Biochemist: How does a nanobody grip a patch where leucines and prolines lie among charged side chains and backbone groups that need hydrogen-bond partners? That is the problem on UreD, a urease accessory protein from an unclassified Streptomyces.

The target sequence, possibly one domain of the protein: MTGPPVPAAGPAEPDDPTVVAVERDASGRHLARELSPGAFLAPRPLLPCADRLRIALVGTRAGLLAGDDLRLHVSVGPGARLELVEPSGLVAYDHRGGRSAWRARVDIAAGGRLDWDGKPFVVAHGARVDRTMEVTLAPGARMLWRDTLVLGRSGERGGRVRARTRAVYDGRELLVEDLDLTDPDLRELPGILGPNPVSYTHL

The starting nanobody: EVQLVESGGGLVQAGGSLRLSCAASGSISSINRMGWYRQAPGKQRVVVASIYDDGDASYSNSVKGRFTISRDNAKNTVYLQMNSLKPEDTAVYYCWLFALRSGYYWGQGTQVTVSS

The two are predicted to dock like this:
């Protein structure tokens, strides 16, 4: 089976998720079961690393624009270690009244580990983004995720975003967070314009 | 199992050129990325160059403009054209690759010696 092409002449289908699925085999070597580009992100293996697989999420098109639906599926197999790297941050541009979505699902099997130091996600004036992160952790799984949400570029008031995160560990909810920044009055509260310091560290 | 075989190393005078080749054999899926490390005596291994299956290449600053990486996807082979060689390029050069469903593999290395 050949890997999926990166579209040179046109975009991938709007619903195509980016998929990163990694495993650790019986000899302790890391491999990727799947590295599938989606409409907005293409996964690329980075330089070799002895104890983990490092994968960059490279932007393939401008976005997010109104109607964009970015989908990311990440799977980490038993005892595997994955590092996700974002070479650049993502910007949601003016949607002219429309909306866009950013949806991630992360499944980490027993003893697996994901390190994801994300770049800032900038929601510019006129953007309206629904952002969701769904995380499922098996026993012994660990996830570190830095998510930084920036409302606006320099010199502007910024757009609207609702960011929801749900993490389940061994069938029990570990974290449920619903950050609704669609109301301009809520953007005046302390800490809302700074980074979103959502970090998941587990046993 | 995947095997990597390097060739093209040797002794050359400063200012000269060498072309390294590395062929991958065995049961192998799509090779996403291929590249070269080098290790000088008593030093750590350092990145030299790498290339993705779509031809996107990158180089360390010490070799930019002098070395060119290329690949032949049909032959599962990566090449490193080394021009304007300097004594500091003396090292063992190791081929590596990443293949989907197989992971990373490394070669045995080939010696490059640049005399002043």
């Amino acid at each position: 089976m050949t890997g999926p092409p990166v579209p040179a002449a046109g975009p991938a289908e709007p619903d195509d998720p980016t998929v990163v699925a990694v495993e650790r085999d019986a000899s302790g070597r890391h491999l990727a079961r799947e590295l599938s580009p989606g409409a907005f992100l293409a996964p690329r293996p980075l330089l070799p690393c002895a104890d983990r697989l490092r994968i960059a999420l490279v932007g393939t098109r401008a976005g997010l624009l109104a109607g964009d639906d970015l989908r990311l599926h990440v799977s980490v197999g038993p005892g595997a270690r994955l590092e996700l790297v974002e070479p650049s941050g993502l910007v949601a541009y003016d949607h002219r009244g429309g909306r866009s979505a950013w949806r991630a699902r992360v499944d980490i099997a027993a003893g697996g580990r994901l390190d994801w130091d994300g770049k800032p996600f900038v929601v510019a004036h006129g953007a309206r983004v629904d952002r969701t992160m769904e995380v499922t952790l098996a026993p012994g799984a660990r996830m570190l995720w830095r998510d930084t949400l920036v409302l606006g570029r320099s010199g502007e008031r910024g757009g609207r975003v609702r960011a929801r995160t749900r993490a389940v560990y061994d069938g029990r909810e570990l974290l449920v967070e619903d950050l609704d920044l669609t109301d301009p009055d809520l953007r005046e509260l302390p800490g809302i314009l700074g980074p979103n310091p959502v970090s998941y560290t587990h046993l | 199992e995947v095997q990597l075989v390097e060739s093209g190393g040797g002794l050359v005078q400063a200012g000269g050129s060498l072309r390294l080749s590395c062929a991958a054999s065995g049961s192998i899926s799509s090779i996403n990325r291929m590249g070269w490390y080098r290790q000088a005596p008593g030093k750590q291994r350092v990145v030299v160059a790498s290339i993705y299956d779509d031809g996107d290449a990158s180089y360390s600053n010490s070799v930019k403009g002098r070395f060119t990486i290329s690949r032949d996807n049909a032959k599962n082979t990566v090449y490193l054209q080394m021009n304007s060689l300097k004594p500091e390029d003396t090292a063992v050069y190791y081929c590596w690759l990443f293949a989907l469903r197989s992971g990373y593999y490394w070669g045995q290395g080939t010696q490059v010696t640049v005399s002043s």

Structural biologist: All the structures and outcomes here are computed, with each replacement judged from a predicted interface and nothing measured. Numbering is sequential along each chain, without an antibody scheme. The site spans target R29 to L35, R44 to P48, and L53, all in strands except the loop from L46 to P48. Each mutant is built on the incumbent, the best design so far, and compared with it.

Biochemist: Take the binder's CDR3. What does R to V at position 101 do?

Structural biologist: Predicted binding is reduced, so the starting design stays. Binder R101 makes a backbone-to-backbone hydrogen bond with target A32. Valine has the same backbone groups, yet the mutant cannot be placed reliably. Its branching may shift the loop, or the long arginine side chain may itself contribute.

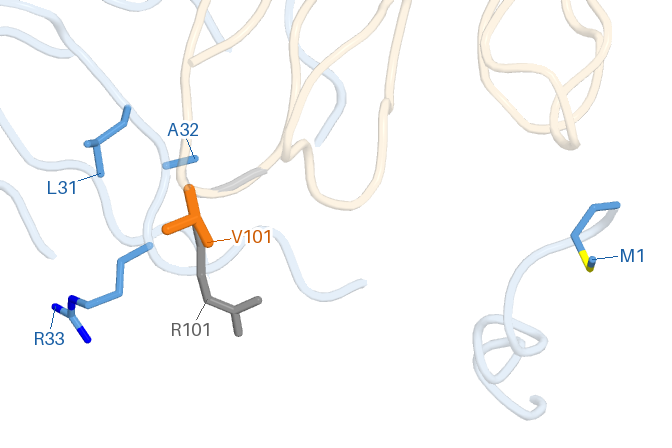
R to V at binder position 101 near target L31, A32 and R33, with the old side chain gray, the new one orange and target residues blue. These views use one predicted model apiece and draw its polar contacts as dashes; the discussion ignores those that don't recur across predictions.

Biochemist: And N to D at position 32 in CDR1, together with D to E at position 56 in CDR2?

Structural biologist: That mutant is far more likely to bind, by the model, and becomes the incumbent. Binder residue 32 rests against target P45 before and after. E56 keeps the salt bridge to target R44 but loses the aspartate's packing there, while binder R33 gains contact with target L47. These small shifts hardly explain so large a gain, and this mutant alone cannot divide the credit.

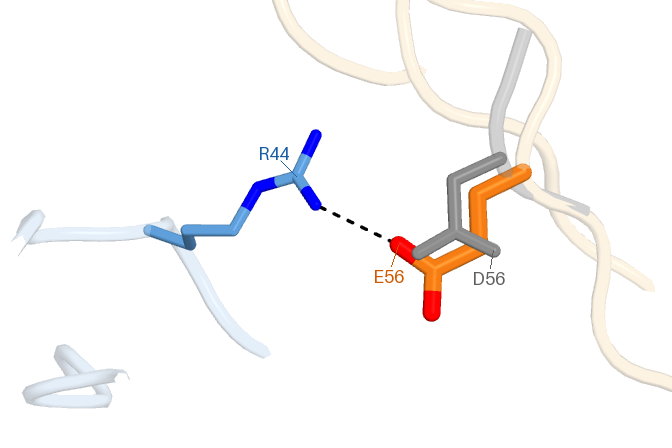
D to E at binder position 56, with target R44.

Biochemist: What about S to Y at position 50, in CDR2?

Structural biologist: It is predicted to be very damaging and is dropped. The serine only grazes target L47, and with tyrosine the model finds no dependable arrangement of the complex. Probably there is too little room for a ring.

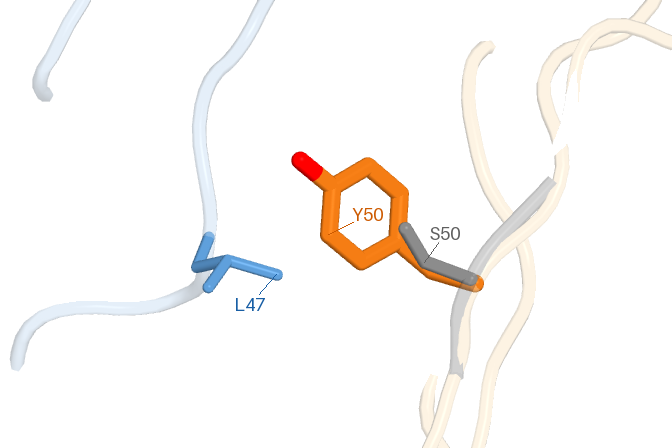
S to Y at binder position 50, overlaid on the incumbent's pose beside target L47.

Biochemist: In the same loop, Y to D at position 52?

Structural biologist: Predicted binding falls sharply, and the tyrosine stays. It lies against target R44 and P45 and hydrogen-bonds to the P45 backbone. Aspartate might seem a natural partner for arginine, but binder D54 and E56 already supply that charge, and a short carboxylate cannot cover a proline as a ring does. The mutant's placement is uncertain.

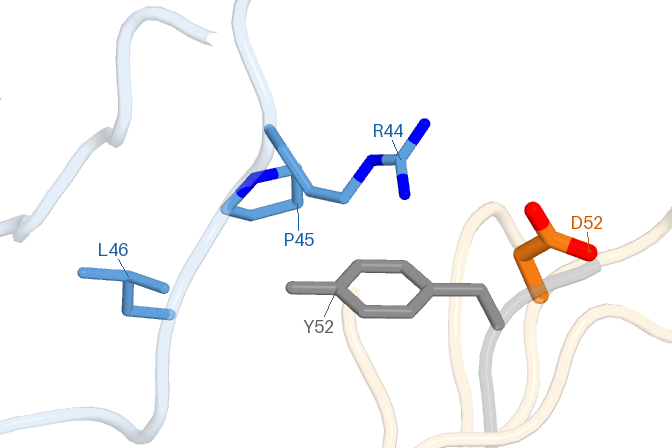
Y to D at binder position 52, with target R44, P45 and L46.

Biochemist: Back in CDR3, how do A to S at position 99 and S to D at position 102 fare together?

Structural biologist: The pair is computed to be strongly unfavorable, so neither is kept. Binder A99 has no consistent target contact, and S102 hydrogen-bonds through its backbone to target R29. The mutant yields no trustworthy complex. Added polarity may disturb the loop, but either replacement could be responsible.

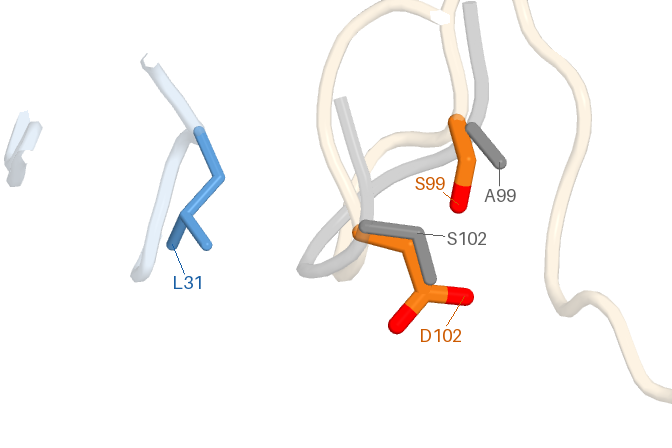
S to D at binder position 102 and A to S at position 99, with target L31.

Biochemist: And S to Y at position 102, by itself?

Structural biologist: Predicted binding is improved, making this the incumbent. The backbone hydrogen bond to target R29 disappears, and the tyrosine only brushes target R29 and L31, so the contacts do not account for the gain. A larger side chain might favor a useful loop shape.

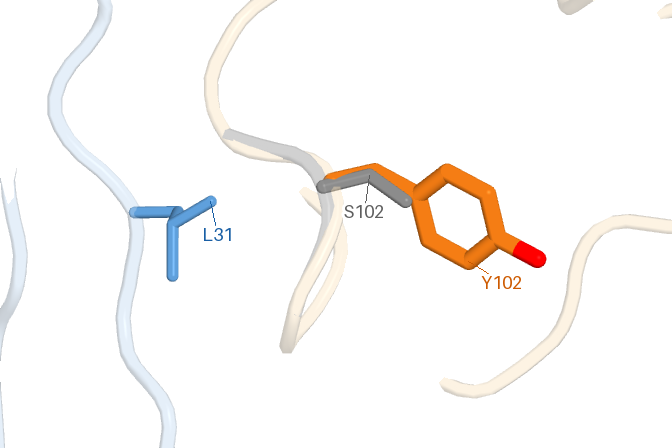
S to Y at binder position 102, with target L31.

Biochemist: Next door, G to Y at position 103?

Structural biologist: This is predicted to diminish binding greatly, and glycine is retained. Binder G103 skims target R29, H30 and L31, whereas the mutant has no well-defined position on the target. Glycine may allow a close approach or a backbone bend that tyrosine cannot.

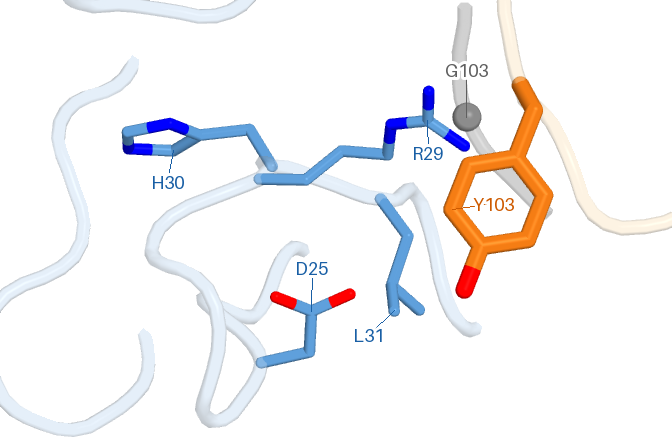
G to Y at binder position 103, with target D25, R29, H30 and L31.

Biochemist: What happens with E to D at position 56, restoring the original residue?

Structural biologist: Predicted binding is essentially unchanged, and the incumbent keeps E56. Either acid forms the salt bridge with target R44, so chain length seems unimportant. That points to position 32 as the likelier source of the earlier gain, although the background now includes binder Y102.

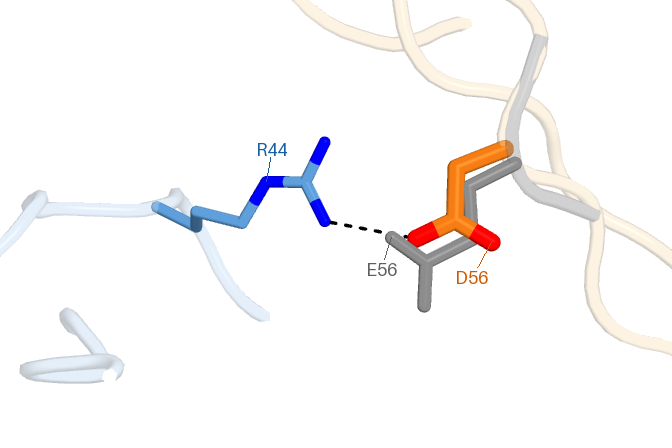
E to D at binder position 56, with target R44.

Biochemist: How about Y to L at position 102?

Structural biologist: It is predicted to be tolerated, with no clear advantage, so tyrosine stays. Leucine makes the same glancing contact with target R29 and L31. Whatever this position contributes apparently needs no aromatic ring.

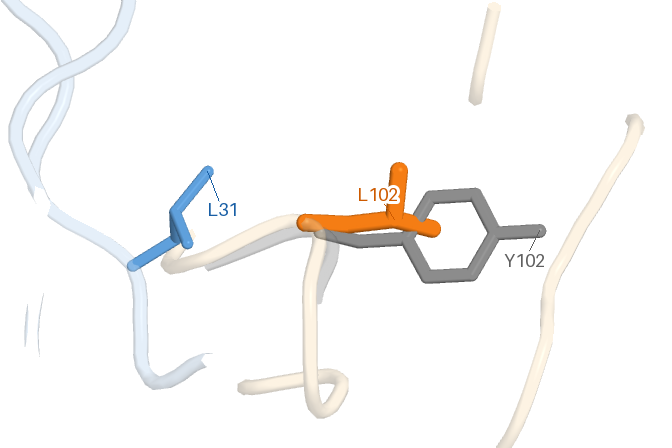
Y to L at binder position 102, with target L31.

Biochemist: Suppose CDR3 takes F to W at position 98 along with G to L at position 103.

Structural biologist: The mutant is much less likely to bind, by the model, and is set aside. Binder F98 nestles against target L35, P45 and L53, while G103 passes close to the target strand. With both enlarged, no convincing complex emerges. Crowding is plausible at either position, and the two effects cannot be separated.

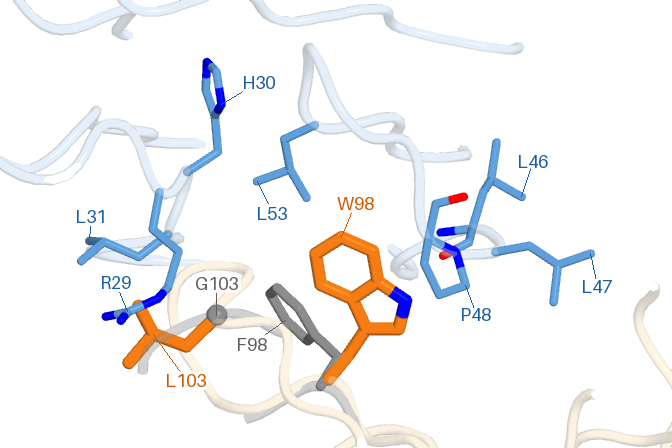
F to W at binder position 98 and G to L at position 103, overlaid on the incumbent's pose with target R29 to L31, L46 to P48, and L53.

Biochemist: And F to V at position 98 alone?

Structural biologist: Predicted binding drops steeply, so phenylalanine remains. The model cannot settle on how this mutant sits. Valine is hydrophobic too, but probably too short to span target L35, P45 and L53 as the ring does.

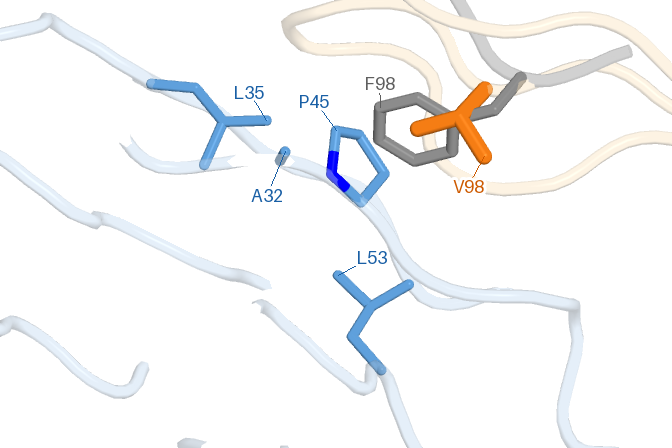
F to V at binder position 98, with target A32, L35, P45 and L53.

Biochemist: In CDR1, what does D to L at position 32 do?

Structural biologist: It is predicted to boost binding, and this mutant takes over as incumbent. Leucine leans on target P45 just as aspartate does, but a nonpolar side chain plausibly suits the proline ring better and costs less to remove from water. Negative charge is evidently not required here, and why aspartate might outdo the original asparagine remains unexplained.

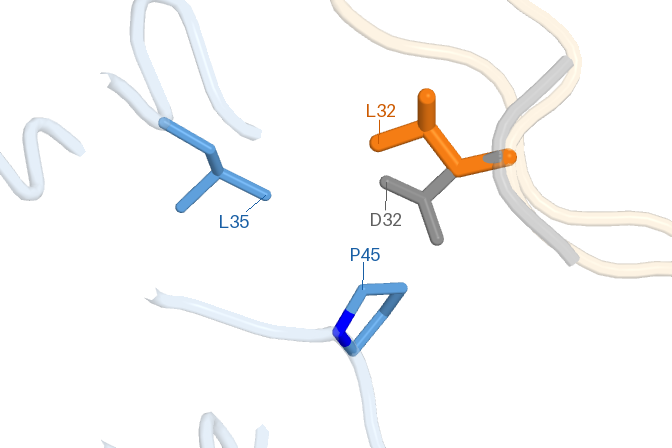
D to L at binder position 32, with target L35 and P45.

Biochemist: What about F to Y at position 98?

Structural biologist: That is computed to be highly unfavorable and is not kept. Only a hydroxyl is added, yet the predicted placement becomes unreliable. Among target L35, P45 and L53, it may lack both space and a hydrogen-bond partner. Together with the valine result, this suggests a pocket selective for size and polarity.

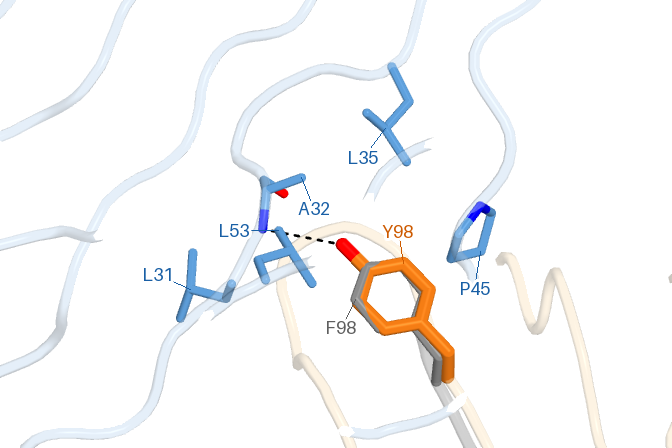
F to Y at binder position 98, with target L31, A32, L35, P45 and L53.

Biochemist: Further along CDR3, L to F at position 100?

Structural biologist: Predicted binding is greatly reduced, and leucine stays. In the incumbent it fits against target A32, E34 and L35. Phenylalanine keeps E34 and reaches target V6 but gives up A32 and L35, while binder R101 loses its packing against target R33. The ring seems to ease this part of the loop away from the strand.

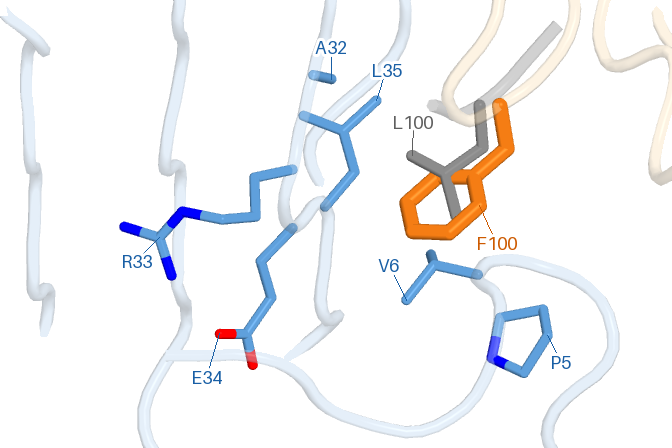
L to F at binder position 100, with target P5, V6 and A32 to L35.

Biochemist: And Y to G at position 105, also in CDR3?

Structural biologist: The mutant is about as likely to bind, by the model, so the incumbent stands. Binder Y105 lies along target R29 and hydrogen-bonds to it, while glycine makes no lasting contact. An attractive-looking interaction can be dispensable, perhaps because water serves the arginine equally well.

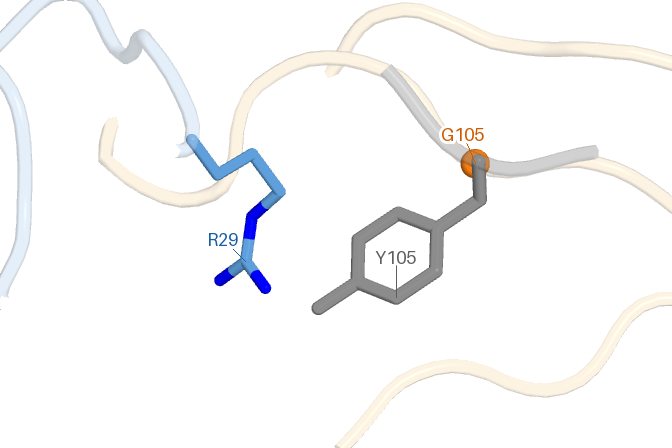
Y to G at binder position 105, with target R29.

Biochemist: What does Y to F at position 102 change?

Structural biologist: The effect is computed to be about neutral, and tyrosine is kept. Phenylalanine grazes target R29 and L31 in the same way, so the hydroxyl appears unnecessary.

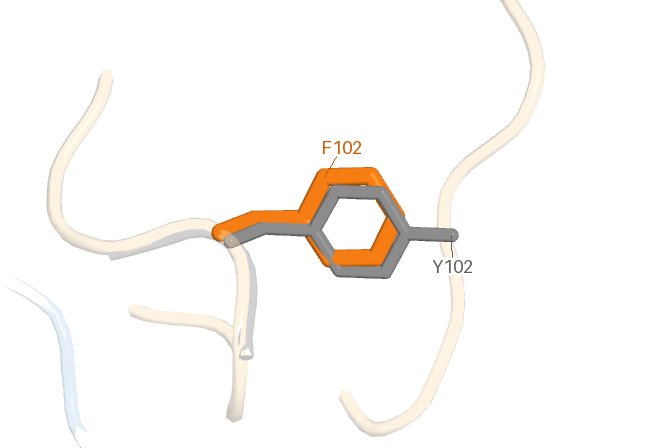
Y to F at binder position 102, with no target residue near enough to be drawn.

Biochemist: In CDR1, how does R to V at position 33 fare?

Structural biologist: It is predicted to be severely damaging, so arginine stays. Binder R33 hydrogen-bonds to the backbone of target P45 and lies against L47. Valine touches P45, but its side chain cannot donate that bond. Other contacts rearrange too: binder L32 moves from target P45 to L35, binder Y37 moves from target P48 to L47, binder W96 picks up target L46, and binder Y52 loses its packing against P45. The arginine probably holds the surfaces in register.

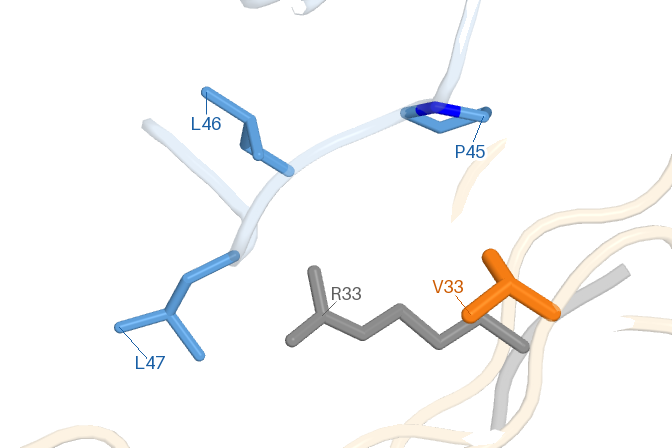
R to V at binder position 33, with target P45, L46 and L47.

Biochemist: Which design comes out best overall?

Structural biologist: The one carrying N to L at position 32, D to E at position 56 and S to Y at position 102. Its interface is confidently predicted, and it is far more likely to bind than the starting nanobody, by the model.

Its sequence: EVQLVESGGGLVQAGGSLRLSCAASGSISSILRMGWYRQAPGKQRVVVASIYDDGEASYSNSVKGRFTISRDNAKNTVYLQMNSLKPEDTAVYYCWLFALRYGYYWGQGTQVTVSS

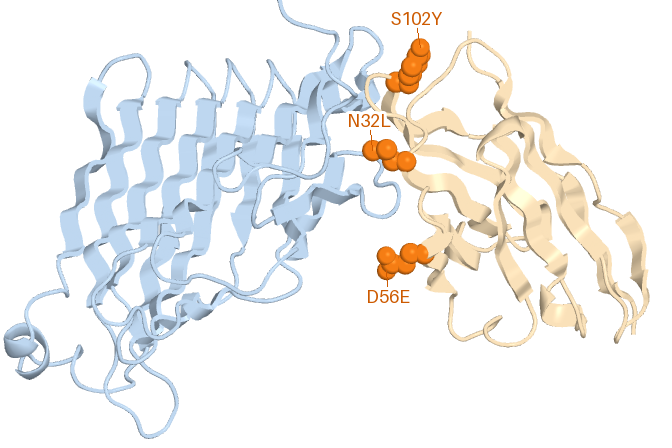
The final complex, with the target pale blue, the binder pale orange and side chains that differ from the start as orange spheres.

Biochemist: So what does this target want from a binder?

Structural biologist: The predictions favor a close nonpolar fit around target L35, P45 and L53, secured by hydrogen bonds to the target backbone. On the binder, that means phenylalanine at 98, leucine at 32 and 100, and R33, Y52 and R101 for those bonds. Binder Y37, V47, W96, Y104 and W106 cover the target's L46 to P48 loop, and D54 pairs with target R44, though none of these is tested by replacement.

Binder position 56 accepts either acid, 102 does equally well with tyrosine, phenylalanine or leucine, and 105 can lose its side chain. The predictions argue against bulky residues at 50 and 103, a ring at 100, a smaller or more polar residue at 98, valine in place of the arginine at 33 or 101, and trading the ring at 52 for another negative charge.